Target, an HPt domain-containing protein from Campylobacterales: MITTEAKIQTFEEVFTKLKGMLHLSDEVMIRLNNKFFESVSLTLTQLNEAVATTDYETIEMLAHSIKGSAGSLCYAEISDITETLEKHAHAKEDYAYQERYDELLEEFKRVQECYSLWKEKKGF

Starting binder, a 120-residue nanobody (VHH): EVQLVESGGGLVQAGGSLRLSCAASGFTDEPEDVYWYRQAPGKEREWVAAIENDDDTEYADSVKGRFTISRDNSKNTVYLQMNSLKPEDTAVYYCNVIEFDEHQVFRVYWGQGTQVTVSS

Predicted structure:
């Protein structure tokens, strides 16, 4: 079981490392994360539909987009899951797309929760 | 080929004014979010001002009321009007652009900086 403090700690480590590497302020880092969560939330709705209809080209395209933005913010698990979806869809393989999508959605919500808790702790 | 070029820095006496420019070129799309940062000798780079796509602006507390960020999209240029300058404003000022591509990957671009020196 992952505690609230562990969720905050994990997020802070990723956030602080990236912030230092890019020389960005907290305010800019928060704007980047807000754009990410807003954009990916919309893309996940579209991806869910593509998975339901096994639209390989759309799955590949949308997974690629999420992979890129998650990678830019160092959300490694999101990037890994979307890379798997992208590769199987590219090859038009029979694969458990719905199960992998459900894992993706769960991880996205977890990271979003960690971000929200971290913001509360820091007074943002 | 992306380039950000700052200009307009110089030596000014306390209480004076300067206008900095950040000219952007080589971007696929016009930059939506543009930031000014500064770095004083021996200190970490700090954020100064931001302008977003809707021309929403934001400022660090230390410069609120004295600095104004604006842009002229016809020239692909962002400005920082600095009034009531203090010796504490002495720094290299950097323009920063964060660009998202069509695949949601963001890239961070920095200019080379322009020196602002405020004498007492």
């Amino acid at each position: 079981m992952i505690t609230t403090e562990a969720k905050i700690q994990t997020f802070e480590e990723v956030f602080t490392k990236l912030k230092g590497m890019l020389h960005l302020s907290d305010e800019v880092m928060i704007r980047l994360n807000n754009k990410f969560f807003e954009s990916v939330s919309l893309t996940l709705t579209q991806l869910n539909e593509a998975v339901a209809t096994t639209d390989y080209e759309t799955i590949e395209m949308l997974a690629h987009s999420i992979k890129g933005s998650a990678g830019s913010l160092c959300y490694a698990e999101i990037s890994d899951i979307t890379e798997t979806l992208e590769k199987h869809a590219h090859a038009k393989e029979d694969y458990a797309y719905q199960e992998r999508y459900d894992e993706l959605l769960e991880e996205f919500k977890r990271v979003q929760e960690c971000y929200s808790l971290w913001k509360e702790k820091k007074g943002f | 080929e992306v380039q950000l070029v700052e200009s307009g820095g110089g030596l000014v006496q306390a209480g004076g004014s300067l206008r900095l420019s950040c000219a952007a070129s080589g971007f696929t799309d016009e930059p939506e979010d543009v930031y000014w940062y500064r770095q004083a000798p021996g200190k970490e780079r700090e954020w100064v001002a931001a302008i977003e796509n809707d021309d929403d602006t934001e400022y660090a507390d230390s410069v609120k009321g004295r600095f104004t960020i604006s842009r002229d999209n016809s020239k692909n240029t962002v400005y920082l009007q600095m009034n009531s300058l203090k010796p504490e404003d002495t720094a290299v000022y950097y323009c920063n652009v964060i660009e998202f591509d069509e695949h949601q990957v963001f890239r961070v671009y920095w200019g080379q900086g322009t020196q602002v020196t405020v004498s007492s």

The site is largely helical. It offers a hydrophobic patch (target Leu22, Leu24, Val28, Leu32 and Leu73), two positive charges (target Arg31 and Lys35), and a stretch rich in small residues from target His64 to Ser72. Numbering is sequential along each chain rather than by an antibody scheme. All structures are modeled, and every statement about binding is a prediction from those models, not a measurement.

## Mutant 1: position 58

With p.Glu58Asp, predicted affinity increases over the starting design. This CDR2 residue forms a salt bridge with target Arg31 before and after, while binder Glu32 loses its bridge to target Lys35. The shorter side chain may hold its charge in place with less flexibility, though the contacts alone do not explain the gain. The mutant becomes the running best.

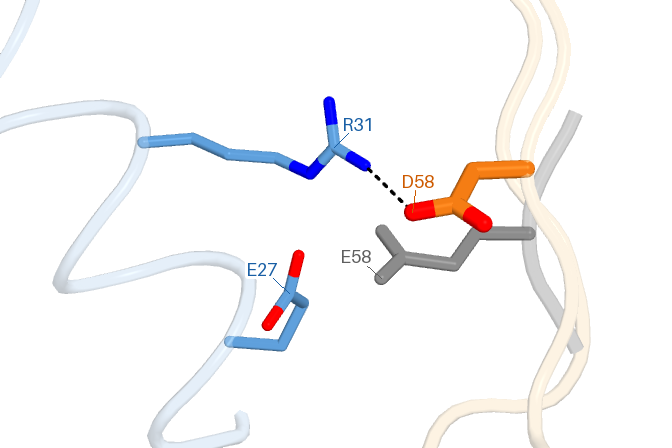
The p.Glu58Asp mutation, with the old side chain in gray, the new one in orange, and target Glu27 and Arg31 in blue. Throughout, dashed lines are the polar contacts of just the one model drawn; some don't hold up in repeat predictions, and the text doesn't count them.

## Mutant 2: positions 103 and 104

The CDR3 pair p.His103Asp/p.Gln104Gly is expected to give a weaker binder and is dropped. Asp103 keeps the hydrogen bond and packing with target His64. Gly104 retains a backbone hydrogen bond to target Ser69 but gives up the glutamine's packing against target Ser65 and Ser69. Binder Tyr37, Phe100 and Phe106 also lose contacts, suggesting a wider shift.

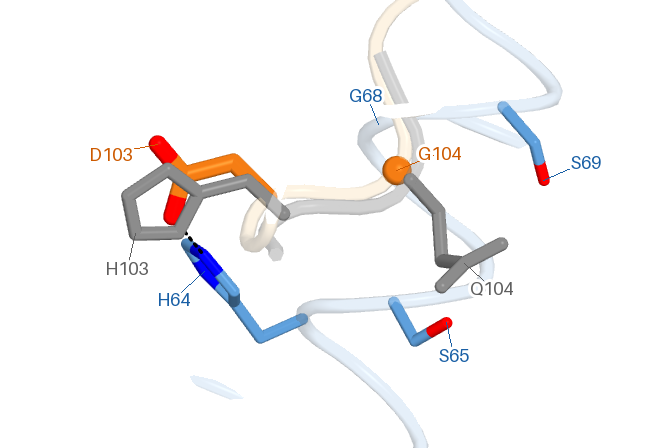
The p.His103Asp/p.Gln104Gly pair beside target His64, Ser65, Gly68 and Ser69.

## Mutant 3: position 58

Predicted affinity decreases with p.Asp58Trp. The indole lies against target Glu27 and Arg31, but the salt bridge to Arg31 is gone. Charge pairing appears to be worth more here than added surface, and Asp58 stays.

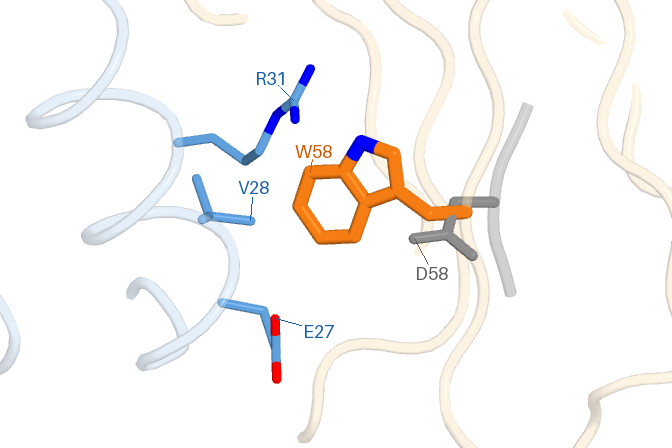
The p.Asp58Trp mutation with target Glu27, Val28 and Arg31.

## Mutant 4: position 103

Alone, p.His103Asp leaves predicted affinity about the same and is not adopted. Either side chain rests against target His64 and hydrogen-bonds to it. The decrease in mutant 2 therefore points to Gly104, or to the combination, in that background.

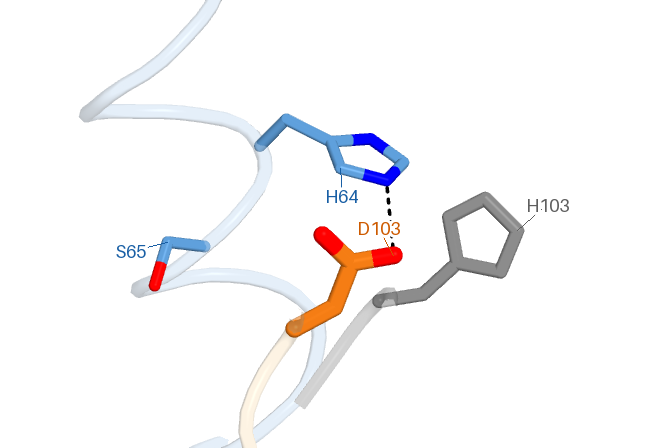
The p.His103Asp mutation beside target His64 and Ser65.

## Mutant 5: positions 35, 103, 106 and 108

With p.Tyr35Gln/p.His103Asn/p.Phe106Pro/p.Val108Asp, predicted affinity decreases sharply, and no reliable complex emerges. In the running best, which stands, Tyr35 contacts target Val28, Phe106 meets target Leu22, Leu32, Ser72 and Leu73, and Val108 covers target Leu22 and Leu24. Polar replacements probably suit this patch poorly, and proline cannot donate a backbone hydrogen bond, but no single cause is isolated.

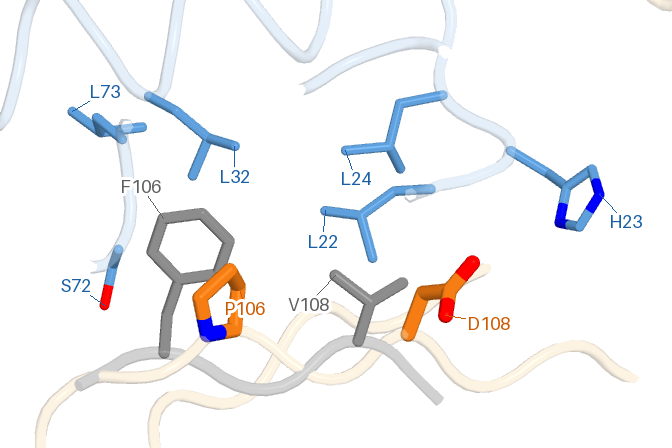
The p.Phe106Pro/p.Val108Asp mutations with target Leu22, Leu24, Leu32, Ser72 and Leu73.

## Mutant 6: positions 35, 98, 105 and 106

The set p.Tyr35Phe/p.Ile98Phe/p.Val105Tyr/p.Phe106Asp is expected to make a much weaker binder and is discarded. Its placement is too uncertain to assign contacts. It enlarges Ile98, which sat against target Leu24 and Leu32, and Val105, which sat against target Gly68, while putting a charge at leucine-facing position 106. Crowding and charge burial could both contribute.

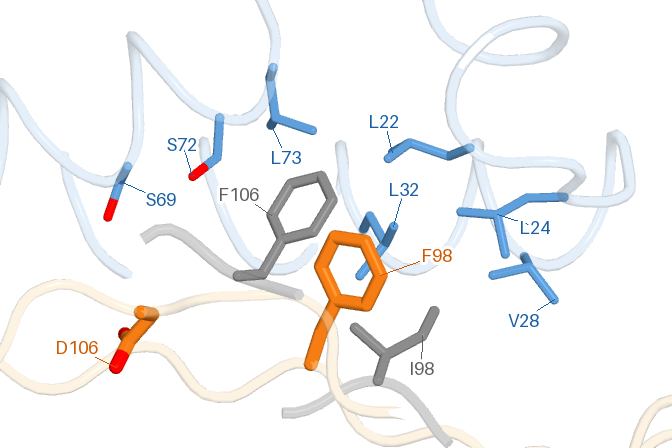
The p.Ile98Phe/p.Phe106Asp mutations with target Leu22, Leu24, Leu32, Ser72 and Leu73.

## Mutant 7: position 108

The single mutation p.Val108Phe greatly decreases predicted affinity. Valine in CDR3 fits against target Leu22 and Leu24, whereas the phenylalanine mutant has no dependable binding geometry. Both are hydrophobic, so the ring is probably too large for the space. Val108 stays.

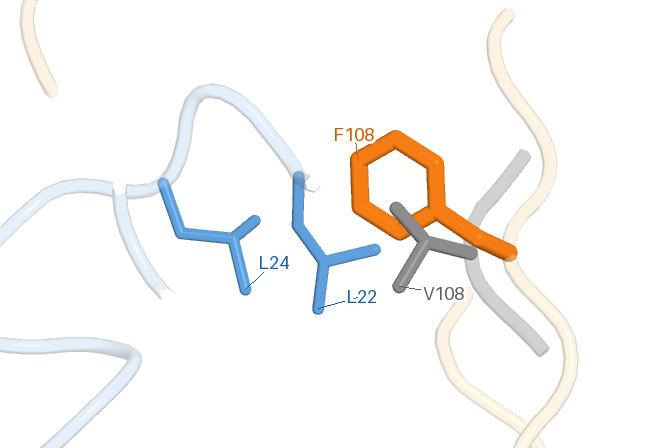
The p.Val108Phe mutation beside target Leu22 and Leu24.

## Mutant 8: positions 58, 96, 105 and 106

A much weaker binder is expected from p.Asp58Ser/p.Asn96Ser/p.Val105Pro/p.Phe106Tyr, and none of these is kept. Ser58 removes a charge that paired with target Arg31, Pro105 constrains the loop near target Gly68, and Tyr106 adds a hydroxyl to a leucine-facing ring. Asn96 only grazed target Leu24. Without a trustworthy model of the complex, their shares remain unresolved.

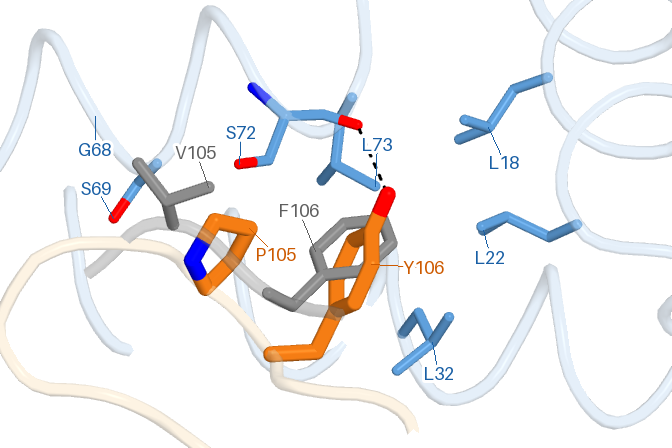
The p.Val105Pro/p.Phe106Tyr mutations with target Leu22, Leu32, Gly68, Ser72 and Leu73.

## Mutant 9: position 105

Predicted affinity increases with p.Val105Ala, which joins Asp58 in the running best. Both side chains contact target Gly68. Glycine leaves the helix backbone exposed, and a methyl group may settle against it more easily than branched valine does.

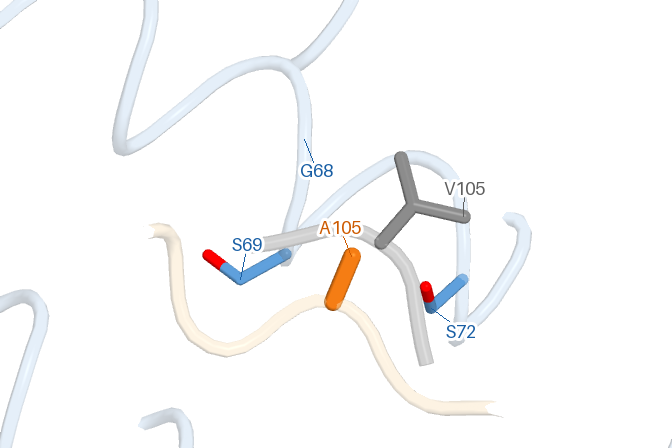
The p.Val105Ala mutation with target Gly68, Ser69 and Ser72.

## Mutant 10: position 106

With p.Phe106Gln, the nanobody is expected to be a much weaker binder. Glutamine still touches target Leu22 and hydrogen-bonds to the backbone of target Ser72, but no longer reaches target Leu32 or Leu73. New contacts from binder Phe100 and Gln104 come with losses elsewhere. Phe106 appears to be a hydrophobic anchor and is retained.

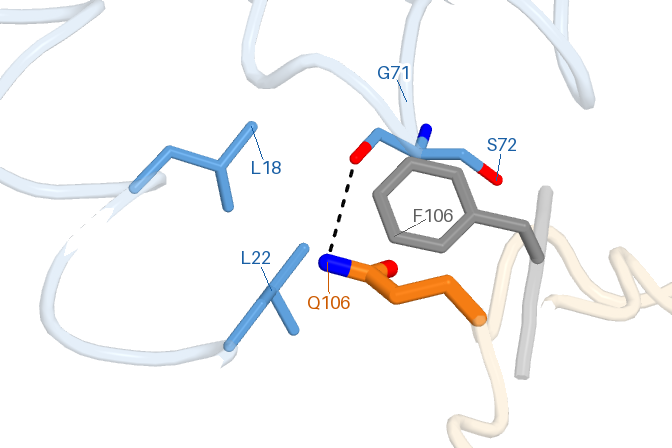
The p.Phe106Gln mutation near target Leu18, Leu22, Gly71 and Ser72, with the old binder laid onto the new pose.

## Mutant 11: positions 35, 96, 103 and 106

Predicted affinity decreases steeply for p.Tyr35Lys/p.Asn96Ser/p.His103Arg/p.Phe106Met, so the running best stands. The mutant cannot be placed with confidence. It replaces rings that met target Val28, His64 and the leucines, and binder Lys35 may bring a positive charge near target Arg31. These effects cannot be separated.

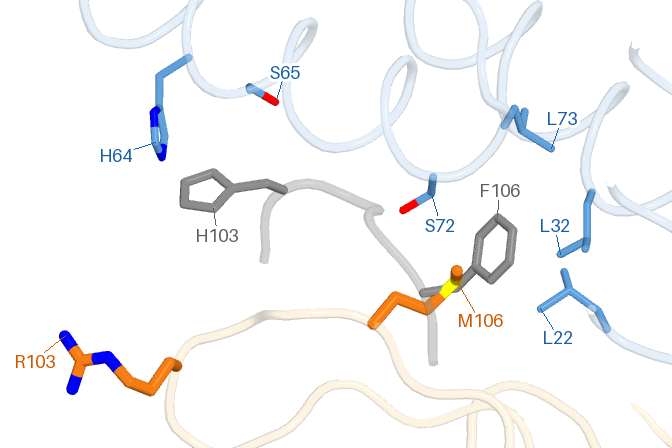
The p.His103Arg/p.Phe106Met mutations, laid onto the earlier design's pose, with target Leu22, Leu32, His64, Ser65, Ser72 and Leu73.

## Mutant 12: positions 30, 52, 100 and 104

The set p.Glu30Pro/p.Glu52Asp/p.Phe100Tyr/p.Gln104Gly leaves predicted affinity essentially unchanged and is not adopted. Shortening Glu52 in CDR2 removes its salt bridge to target Arg31. Meanwhile, binder Glu32 gains a bridge to target Lys35, and His103 gains a backbone hydrogen bond to target Ser65. Tyr100 keeps the packing against target Leu32 and Lys35, and binder positions 30 and 104 make little or no contact. Gains and losses may cancel.

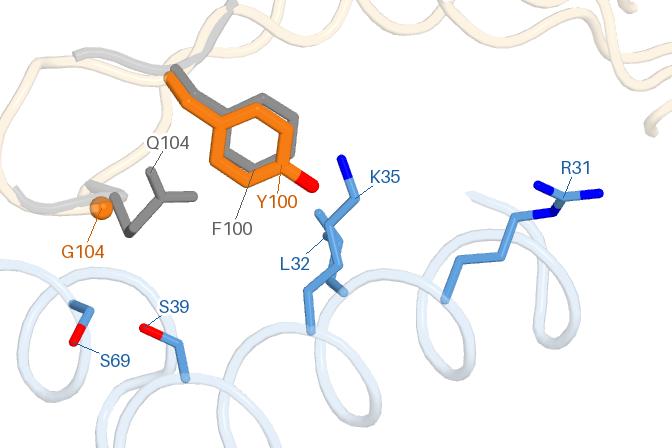
The p.Phe100Tyr/p.Gln104Gly mutations of this set with target Arg31, Leu32, Lys35, Ser39 and Ser69.

## Mutant 13: positions 100 and 104

On its own, p.Phe100Tyr/p.Gln104Gly is expected to give a stronger binder, and both mutations are carried forward. Tyr100 contacts target Lys35 but no longer Leu32, while Gly104 replaces a glutamine that by now only brushes the target. Binder His103 gains the backbone bond to target Ser65, and Tyr35 reaches target Arg31, perhaps because the loop resettles. By comparison, p.Glu30Pro/p.Glu52Asp offsets this benefit in mutant 12, plausibly through the lost salt bridge.

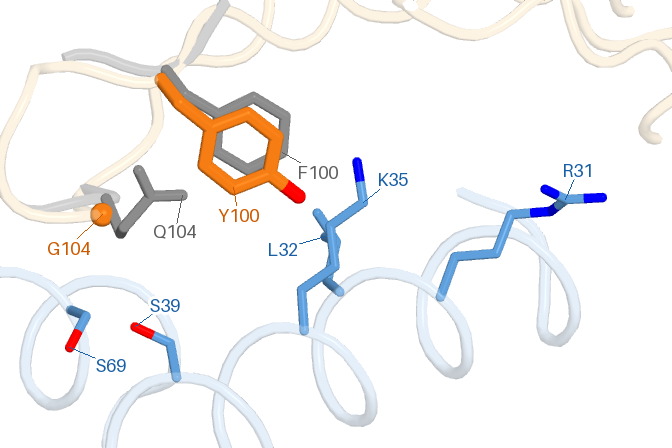
The p.Phe100Tyr/p.Gln104Gly pair with target Arg31, Leu32, Lys35, Ser39 and Ser69.

## Mutant 14: position 35

A large decrease in predicted affinity follows p.Tyr35Trp in CDR1. Tryptophan contacts target Val28 and Arg31 as tyrosine does. However, the salt bridges from binder Asp33 to target Lys35 and from binder Asp58 to target Arg31 disappear, and Tyr37 leaves target Val28. The larger ring seems to displace its neighbors, and Tyr35 stays.

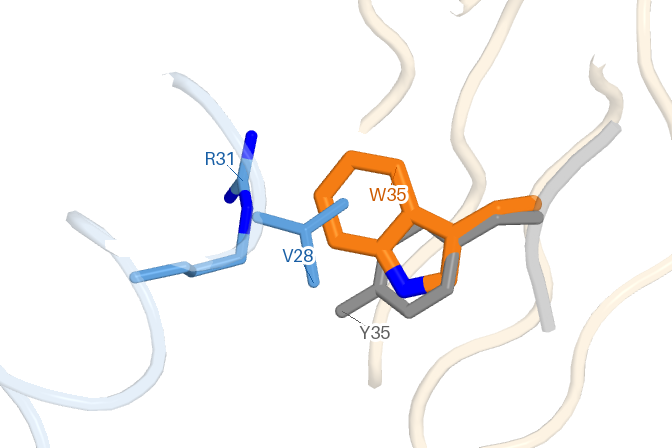
The p.Tyr35Trp mutation beside target Val28 and Arg31.

## Mutant 15: positions 53, 99, 102 and 103

With p.Asn53Leu/p.Glu99Asn/p.Glu102Pro/p.His103Asp, predicted affinity increases, and all four enter the running best. The first three positions make no persistent target contact before or after. Asp103 stays against target His64 but loses the histidine's contacts with target Ser65. Binder Phe106 regains target Leu22, while Tyr100 loosens from target Lys35. Proline might preorganize CDR3, but the contacts do not clearly explain the gain.

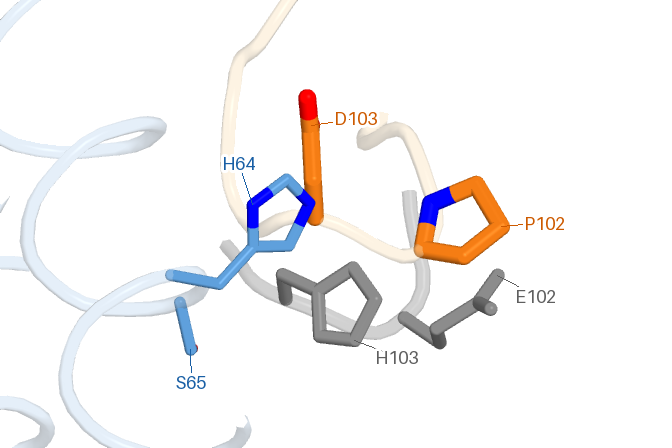
The p.Glu102Pro/p.His103Asp mutations with target His64 and Ser65.

## Mutant 16: positions 50, 100, 104 and 106

The mutant p.Ala50Gly/p.Tyr100Phe/p.Gly104Tyr/p.Phe106Tyr is expected to be a much weaker binder and is set aside. Gly50 loses only a glancing contact with target Arg31, Phe100 meets target Lys35, and Tyr104 engages target Ser65 and Ser69. Tyr106 keeps the phenylalanine's contacts and adds a hydrogen bond to target Ser72. Elsewhere, binder Tyr37 loses a hydrogen bond to target Ser25 and its packing with target Val28, and Glu52 loses its bridge to target Lys35. Local gains in CDR3 may come at the expense of the wider fit.

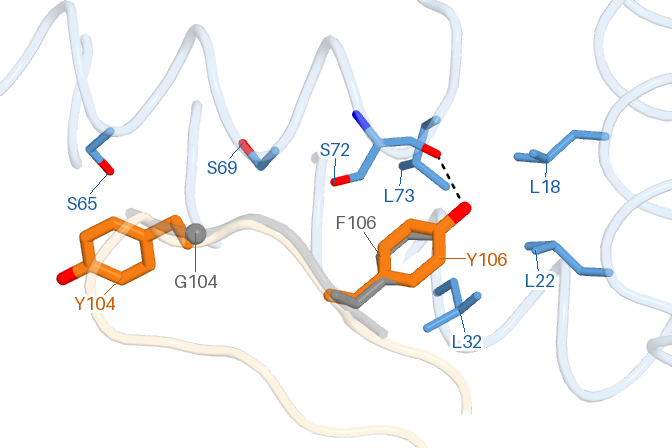
The p.Gly104Tyr/p.Phe106Tyr mutations with target Leu22, Leu32, Ser65, Ser69, Ser72 and Leu73.

## Mutant 17: position 52

Predicted affinity decreases with p.Glu52Trp. Salt bridges to target Arg31 and Lys35 give way to packing against Arg31, and binder Asp33 also loses its bridge. Binder Tyr100 gains packing, but Tyr37 and Trp47 part from target Val28. As at position 58, a ring appears to be a poor substitute for an acid, and Glu52 stays.

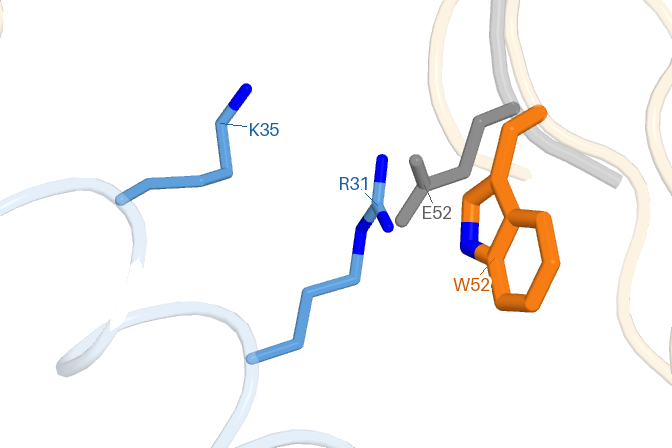
The p.Glu52Trp mutation beside target Arg31 and Lys35.

## The resulting design

The best design overall: EVQLVESGGGLVQAGGSLRLSCAASGFTDEPEDVYWYRQAPGKEREWVAAIELDDDTDYADSVKGRFTISRDNSKNTVYLQMNSLKPEDTAVYYCNVINYDPDGAFRVYWGQGTQVTVSS

It carries p.Asn53Leu/p.Glu58Asp/p.Glu99Asn/p.Phe100Tyr/p.Glu102Pro/p.His103Asp/p.Gln104Gly/p.Val105Ala. Its interface is modeled with confidence, and it is expected to be a much stronger binder than the starting nanobody.

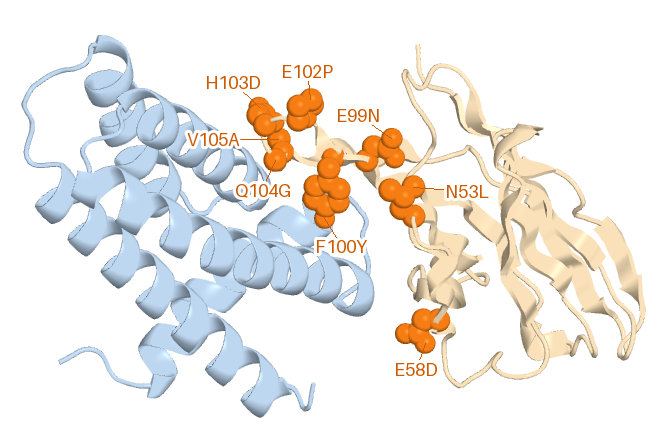
The whole final complex, with the target in pale blue, the binder in pale orange, and side chains that differ from the start as orange spheres.

The predictions favor a binder that covers the target's leucines with closely fitting hydrophobic side chains: Phe106 as the anchor and compact Val108, alongside Ile98. They favor acids facing target Arg31 and Lys35, supplied by binder Asp33, Glu52 and Asp58, with Tyr35 over target Val28. Framework Tyr37, Trp47 and Trp110 complete the interface between target Leu22 and Val28, although no mutant tests them. Small Ala105 suits target Gly68, while binder position 103 accepts histidine or aspartate, and the value of Gly104 seems to depend on its neighbors.

The predictions argue against a polar replacement for Phe106, extra bulk at binder positions 35 and 108, and trading the acids at 52 and 58 for tryptophan. A new local contact should be weighed against what it disturbs across the rest of the interface.